Researcher: The target is the flagellar biosynthesis repressor FlbT from Pseudomonadota: MSYFRVIAFFHRFDFGPRKSAIAPICRRQCPLNQSSVYSANAAKYQRMGLKLTLKPGEKVAINGAVIVNGDRRVEFAVENHASILRERDIMQAEEANTPAKRIYLPVMMMALDSSMRGKVYAEFEQRLLEFTGAVTDPAALAACLKVSAEVANENYYKALSHCRTLIEFESERLPNVA

The starting design is a 67-residue minibinder: MEEIIREVAELIKNGQDHKMLVQSIVLIILRKLREQVKESKELSEEKKERYLKMLKKAIKVFEKLVA

Modelled complex:
């Protein structure tokens, strides 16, 4: 009841325009977006395979397996569905030594293997709530909200993108404070 | 300030606020926005009054959802 009135009030706020704007609503046809259909971002790889190029020594995670390239640049295609994370997106557990990285790590684990949700979700939840409570910057708060929403929808790769925003926010603050 | 209000509105409009963690995050954000509106030197008094009234209502709703 009051809930619907809150929704109506917030719709009035949203002149938002700018954004940015592009409500990626699906296209035309859908409110219901066949996107969930599409949400199989996977559908894209069916056409051509995803091409990856790795520098010497570069890491990539494919379906949870972390692969380290050897001494030469290589190029290959992933021809069917796989969860892929590039080197800059792979975080080792010992690297998660800041509040934002402690949010990133469990989300990354869920992105690599969605069955991990049951094991790491409580840690993710606690760390996100703590971080959200400590932050006042509106852009960082928006990213926290987006992380929670994307994880709720199991869109872990999108959630990671927003987690990177939190890490960037944090790196700008920490050095400057010192 | 208006950016985060817009993001909250978009999330509610799309029906993505029904999960417990999301609701908790929204509540935290609403409480922080209330303090920011109270402290703002950029908002007119008319906008402050309007936003605080809205925020008060929204916070009450989300406190019940999270409770």
């Amino acid at each position: 009841m009051s809930y619907f009135r809150v929704i109506a009030f917030f719709h009035r706020f949203d002149f938002g325009p700018r954004k940015s704007a592009i409500a990626p609503i699906c296209r035309r046809q859908c409110p219901l977006n066949q996107s969930s259909v599409y949400s199989a971002n996977a559908a894209k790889y069916q056409r051509m395979g995803l091409k990856l190029t790795l520098k010497p020594g570069e890491k990539v995670a494919i379906n949870g397996a972390v692969i380290v390239n050897g001494d030469r640049r290589v190029e290959f295609a992933v021809e069917n569905h796989a969860s892929i994370l590039r080197e800059r997106d792979i975080m080792q557990a010992e690297e998660a030594n800041t509040p934002a990285k402690r949010i990133y790590l469990p989300v990354m684990m869920m992105a690599l293997d969605s069955s991990m949700r049951g094991k790491v979700y409580a840690e993710f939840e606690q760390r996100l709530l703590e971080f959200t409570g400590a932050v006042t910057d509106p852009a960082a708060l928006a990213a926290c909200l987006k992380v929670s929403a994307e994880v709720a929808n199991e869109n872990y790769y999108k959630a990671l993108s927003h987690c990177r925003t939190l890490i960037e926010f944090e790196s700008e603050r920490l050095p400057n404070v010192a | 300030m208006e950016e985060i209000i817009r993001e909250v509105a978009e999330l509610i409009k799309n029906g993505q606020d029904h999960k417990m963690l999301v609701q908790s995050i929204v509540l935290i954000i609403l409480r922080k926005l209330r303090e920011q509106v109270k402290e703002s030197k950029e908002l007119s008094e008319e906008k402050k009054e309007r936003y605080l009234k809205m925020l008060k209502k929204a916070i009450k709703v989300f406190e019940k959802l999270v409770a």

How does it sit?

Modeller: Its first two helices lie against FlbT's helical surface around L129, L141 and L145. The first also joins the third in covering FlbT's aromatic Y3, F10 and F13. All structures and rankings here come from computer predictions of the interface, with no laboratory measurement behind them.

Researcher: The first trial is Q36M. In helix 2, the binder's Q36 hydrogen-bonds to the backbone of target T136.

Modeller: It ranks about the same, so glutamine stays. Methionine loses that bond and only grazes target T136 and L141.

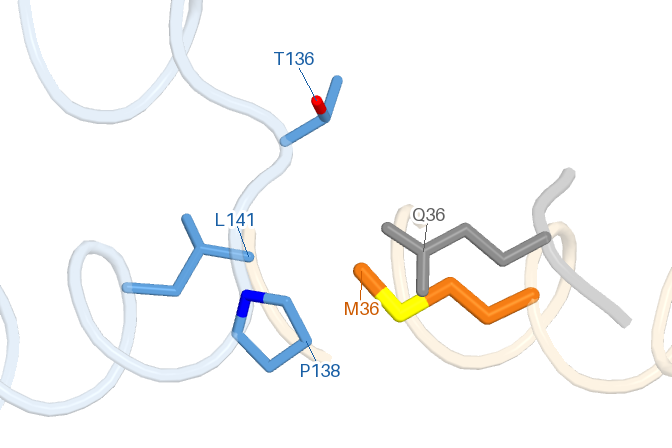
Q36M beside target T136, P138 and L141, with the old side chain gray, the new one orange and target residues blue. These views use one predicted model apiece and draw its polar contacts as dashes; the discussion ignores those that don't recur across predictions.

Researcher: What about D17A+S24K? Loop residue D17 contacts and hydrogen-bonds to target Y3, while S24 in helix 2 brushes target L129.

Modeller: The pair ranks better and becomes the best design so far. Alanine still rests on Y3, and lysine lies along L129 and forms a salt bridge with target E125. That charge pairing plausibly helps, though the trial cannot separate the swaps.

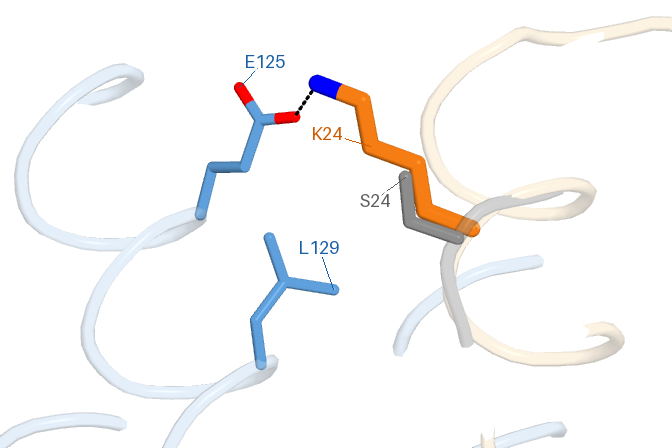
S24K with target E125 and L129.

Researcher: Building on that, L30I changes a helix 2 leucine that just reaches target F10.

Modeller: The ranking is essentially unchanged, and leucine remains. Isoleucine meets F10 just as lightly, so branching probably matters little here.

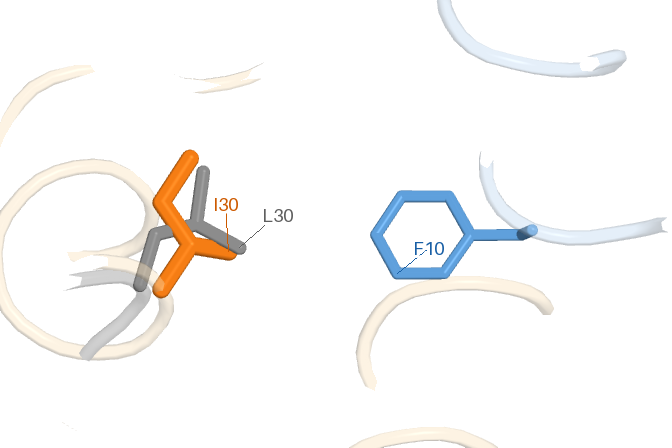
L30I beside target F10.

Researcher: A17G removes the loop methyl group resting on target Y3. What happens?

Modeller: It ranks level with the best design so far, which keeps alanine. Glycine has no lasting target contact, and the binder shifts, gaining contacts with target A149 while losing some elsewhere. The methyl seems dispensable.

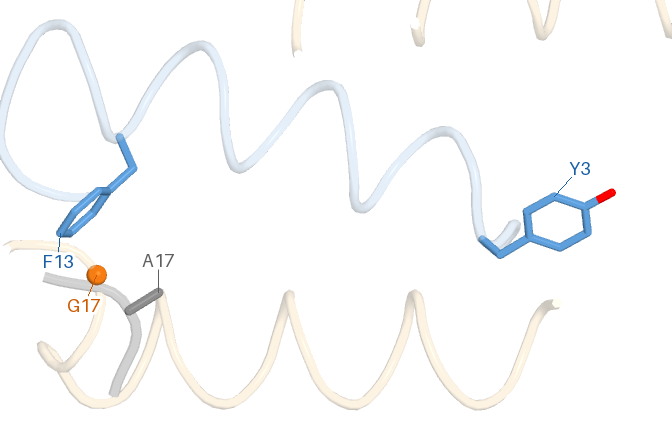
A17G with target Y3 and F13.

Researcher: And K32D+L65V? K32 in helix 2 hydrogen-bonds to the backbone of target G133 and V135 and leans on target L141. L65 in helix 3 covers target Y3.

Modeller: That ranks far worse, and both swaps are dropped. Aspartate only skims target V135, T136 and L141, while valine contacts the target's M1 instead of Y3. Short, acidic aspartate cannot replace lysine as a donor to backbone carbonyls, a likely cost, but either swap could be responsible.

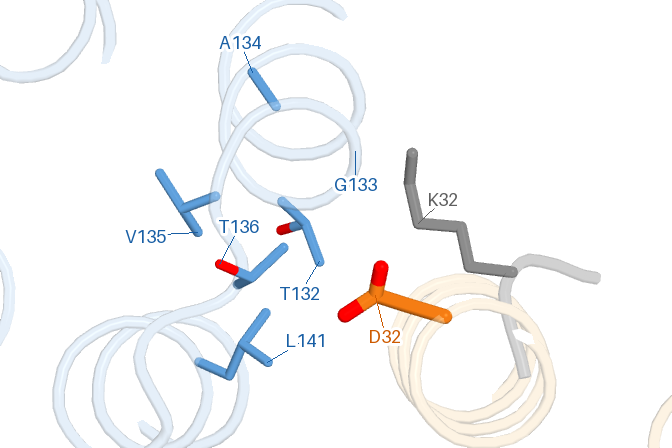
K32D with the target stretch from T132 to T136, plus L141.

Researcher: Next is I4M+L21V. I4 in helix 1 touches target L141 and A142, and L21 in helix 2 sits among target F124, E125, L128 and S148.

Modeller: They rank about the same and are not carried forward. Methionine keeps both partners, while the smaller valine meets target Y121 instead. Both sites appear to tolerate some variation in hydrophobic shape.

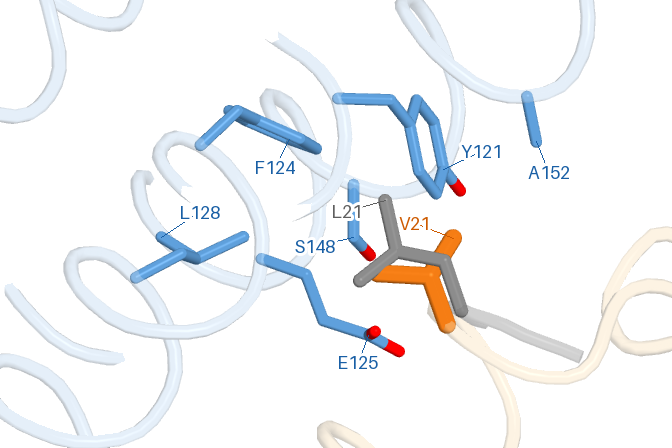
L21V among target Y121, F124, E125, L128 and S148.

Researcher: K24D reverses the charge of the lysine that pairs with target E125 and lies along target L129.

Modeller: This one ranks worse, so lysine stays. Aspartate puts a negative charge near E125, and binder I25 loses contact with target S148. Repulsion replacing attraction is the likely explanation, consistent with the earlier gain when lysine arrives.

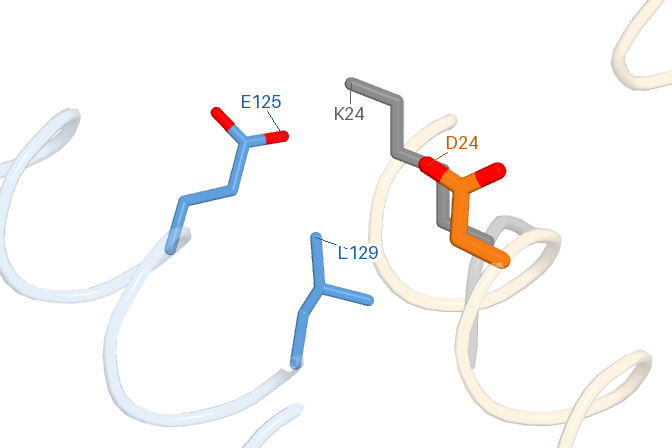
K24D with target E125 and L129.

Researcher: What does Q36M do with D17A+S24K present? The glutamine still bonds to the backbone of target T136.

Modeller: Here it ranks better and joins the best design so far. Methionine now settles against T136, and binder M54 gains contact with target R12. Since the same swap is neutral in the starting design, its value apparently depends on the rest of the binder.

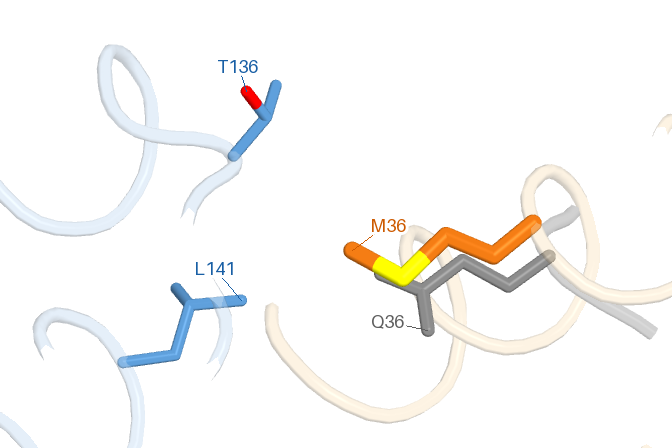
Q36M beside target T136 and L141.

Researcher: E7M replaces the helix 1 glutamate that forms a salt bridge with target K146.

Modeller: There is no real change in rank, and glutamate is retained. Methionine lies across target A142, L145 and K146, so nonpolar contact may compensate for the lost charge pair.

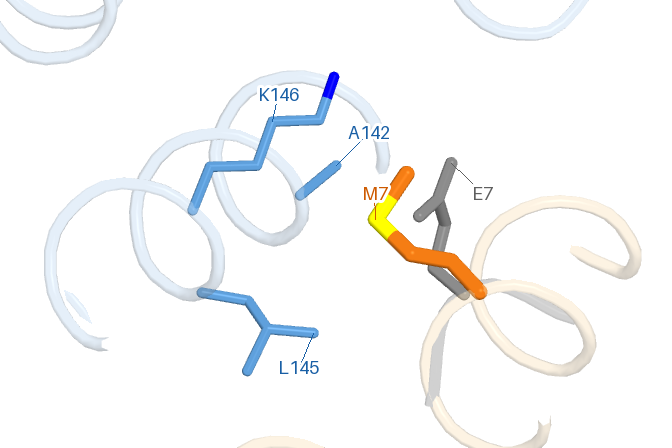
E7M with target A142, L145 and K146.

Researcher: How about N14G+F62Y? N14 in helix 1 has no consistent target partner, and F62 in helix 3 presses against target V6.

Modeller: The combination ranks worse and is set aside. Glycine also lacks a partner, tyrosine hardly reaches V6, and the binder shifts, with its K57 leaving target F9. Glycine may loosen the helix, or the added hydroxyl may suit a nonpolar site poorly; neither effect is isolated.

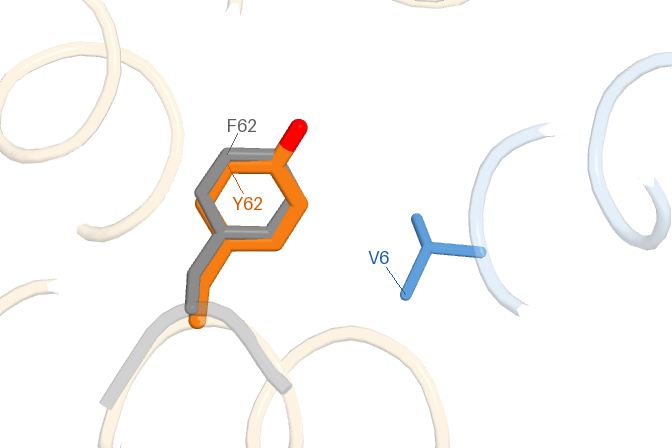
F62Y beside target V6.

Researcher: Then G15F+I25F. Loop residue G15 brushes target Y3, while I25 in helix 2 contacts target L128, L129, T132, L145 and S148.

Modeller: It ranks far worse, so neither is kept. The prediction cannot place the binder reliably, leaving no new contacts to interpret. A ring may be too bulky for the enclosed site at 25, although replacing glycine could also strain the loop.

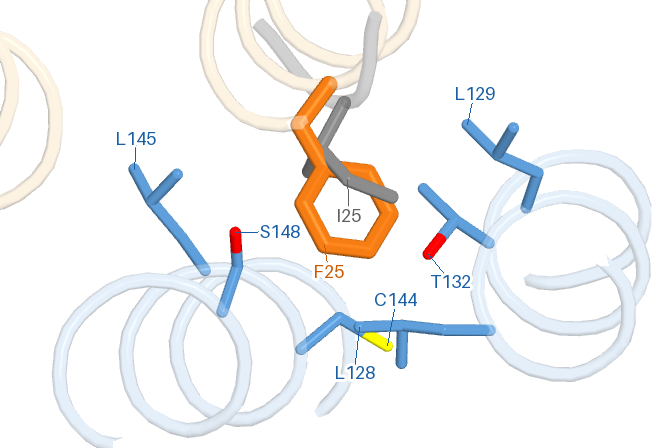
I25F among target L128, L129, T132, C144, L145 and S148.

Researcher: M1Y changes the binder's first residue, which lightly touches target P138.

Modeller: The design ranks far worse, and methionine stays. Tyrosine finds no stable contact, and the binder moves, separating its I25 from target S148 and its M36 from target T136. Those losses may contribute, but the contacts don't explain why a terminal swap has so large an effect.

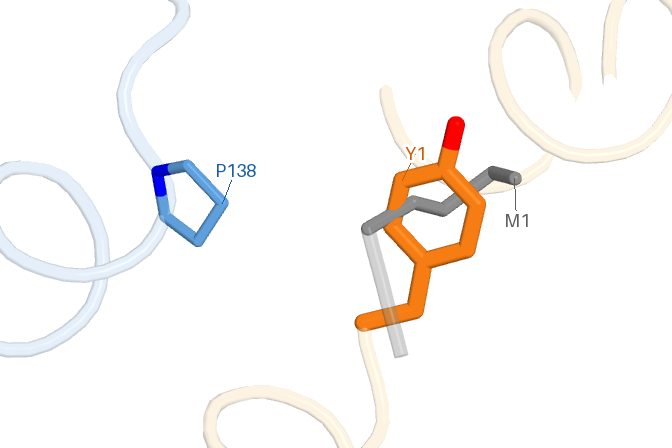
M1Y beside target P138.

Researcher: And I4L? That helix 1 isoleucine currently sits against target P138, L141 and A142.

Modeller: Leucine ranks better, giving a new best design so far. It touches the same residues, while elsewhere binder K13 and M54 gain contact with target F10 and some other contacts lapse. Leucine generally suits helices better than isoleucine, but so does methionine, which brings no gain alongside L21V. The cause remains uncertain.

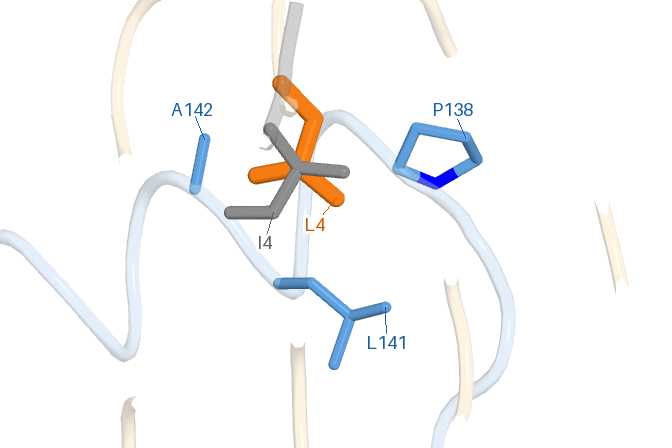
I4L with target P138, L141 and A142.

Researcher: L11I makes the opposite exchange further along helix 1, where leucine meets target L145.

Modeller: It ranks about level, so leucine remains. Isoleucine also meets L145, suggesting that either shape serves.

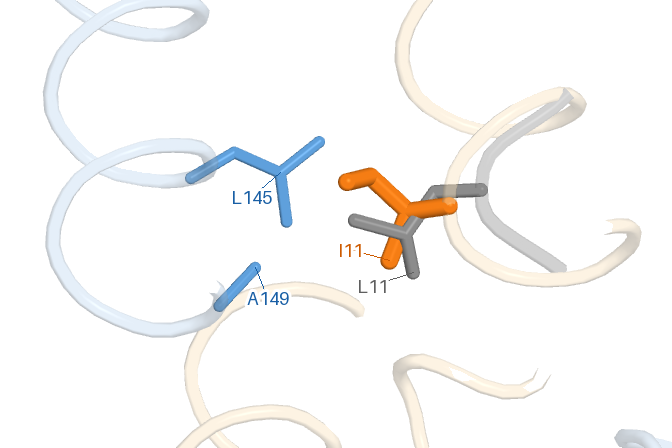
L11I near target L145 and A149, with the old binder laid onto the new pose.

Researcher: V26L lengthens a helix 2 valine that only grazes target L145.

Modeller: The rank hardly moves, and valine stays. Leucine makes fuller contact with L145, perhaps adding little because other binder residues already cover it.

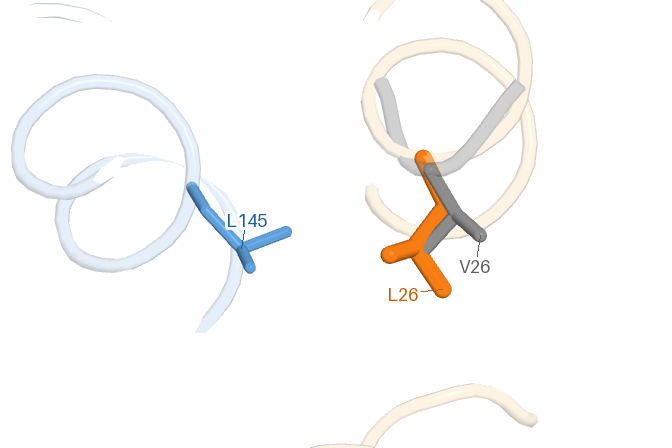
V26L beside target L145.

Researcher: Which design is best overall?

Modeller: The one carrying I4L+D17A+S24K+Q36M, which ranks far better than the start and has a confidently predicted interface: MEELIREVAELIKNGQAHKMLVQKIVLIILRKLREMVKESKELSEEKKERYLKMLKKAIKVFEKLVA

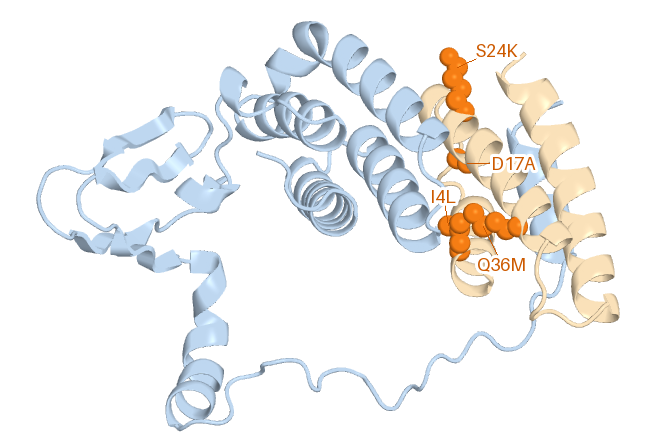
The final complex, with the target pale blue, the binder pale orange and side chains that differ from the start as orange spheres.

Researcher: So what does FlbT want from a binder?

Modeller: The predictions favor aliphatic side chains against its helical surface: binder L4 beside target L141 and A142, and binder L11, L21, I25 and I29 across the patch around target L129 and L145. Binder M54, A58 and L65 supply nonpolar cover for the target's aromatic residues. Methionine at binder position 36 helps in one background and ends up against target P138.

They also favor binder lysines at 32, reaching the target backbone, and at 24, along target L129 near E125, though that salt bridge is not evident in the final model. Avoid aspartate at 24 and tyrosine at 1. K32D+L65V, G15F+I25F and N14G+F62Y are disfavored as pairs, with the blame unresolved within each.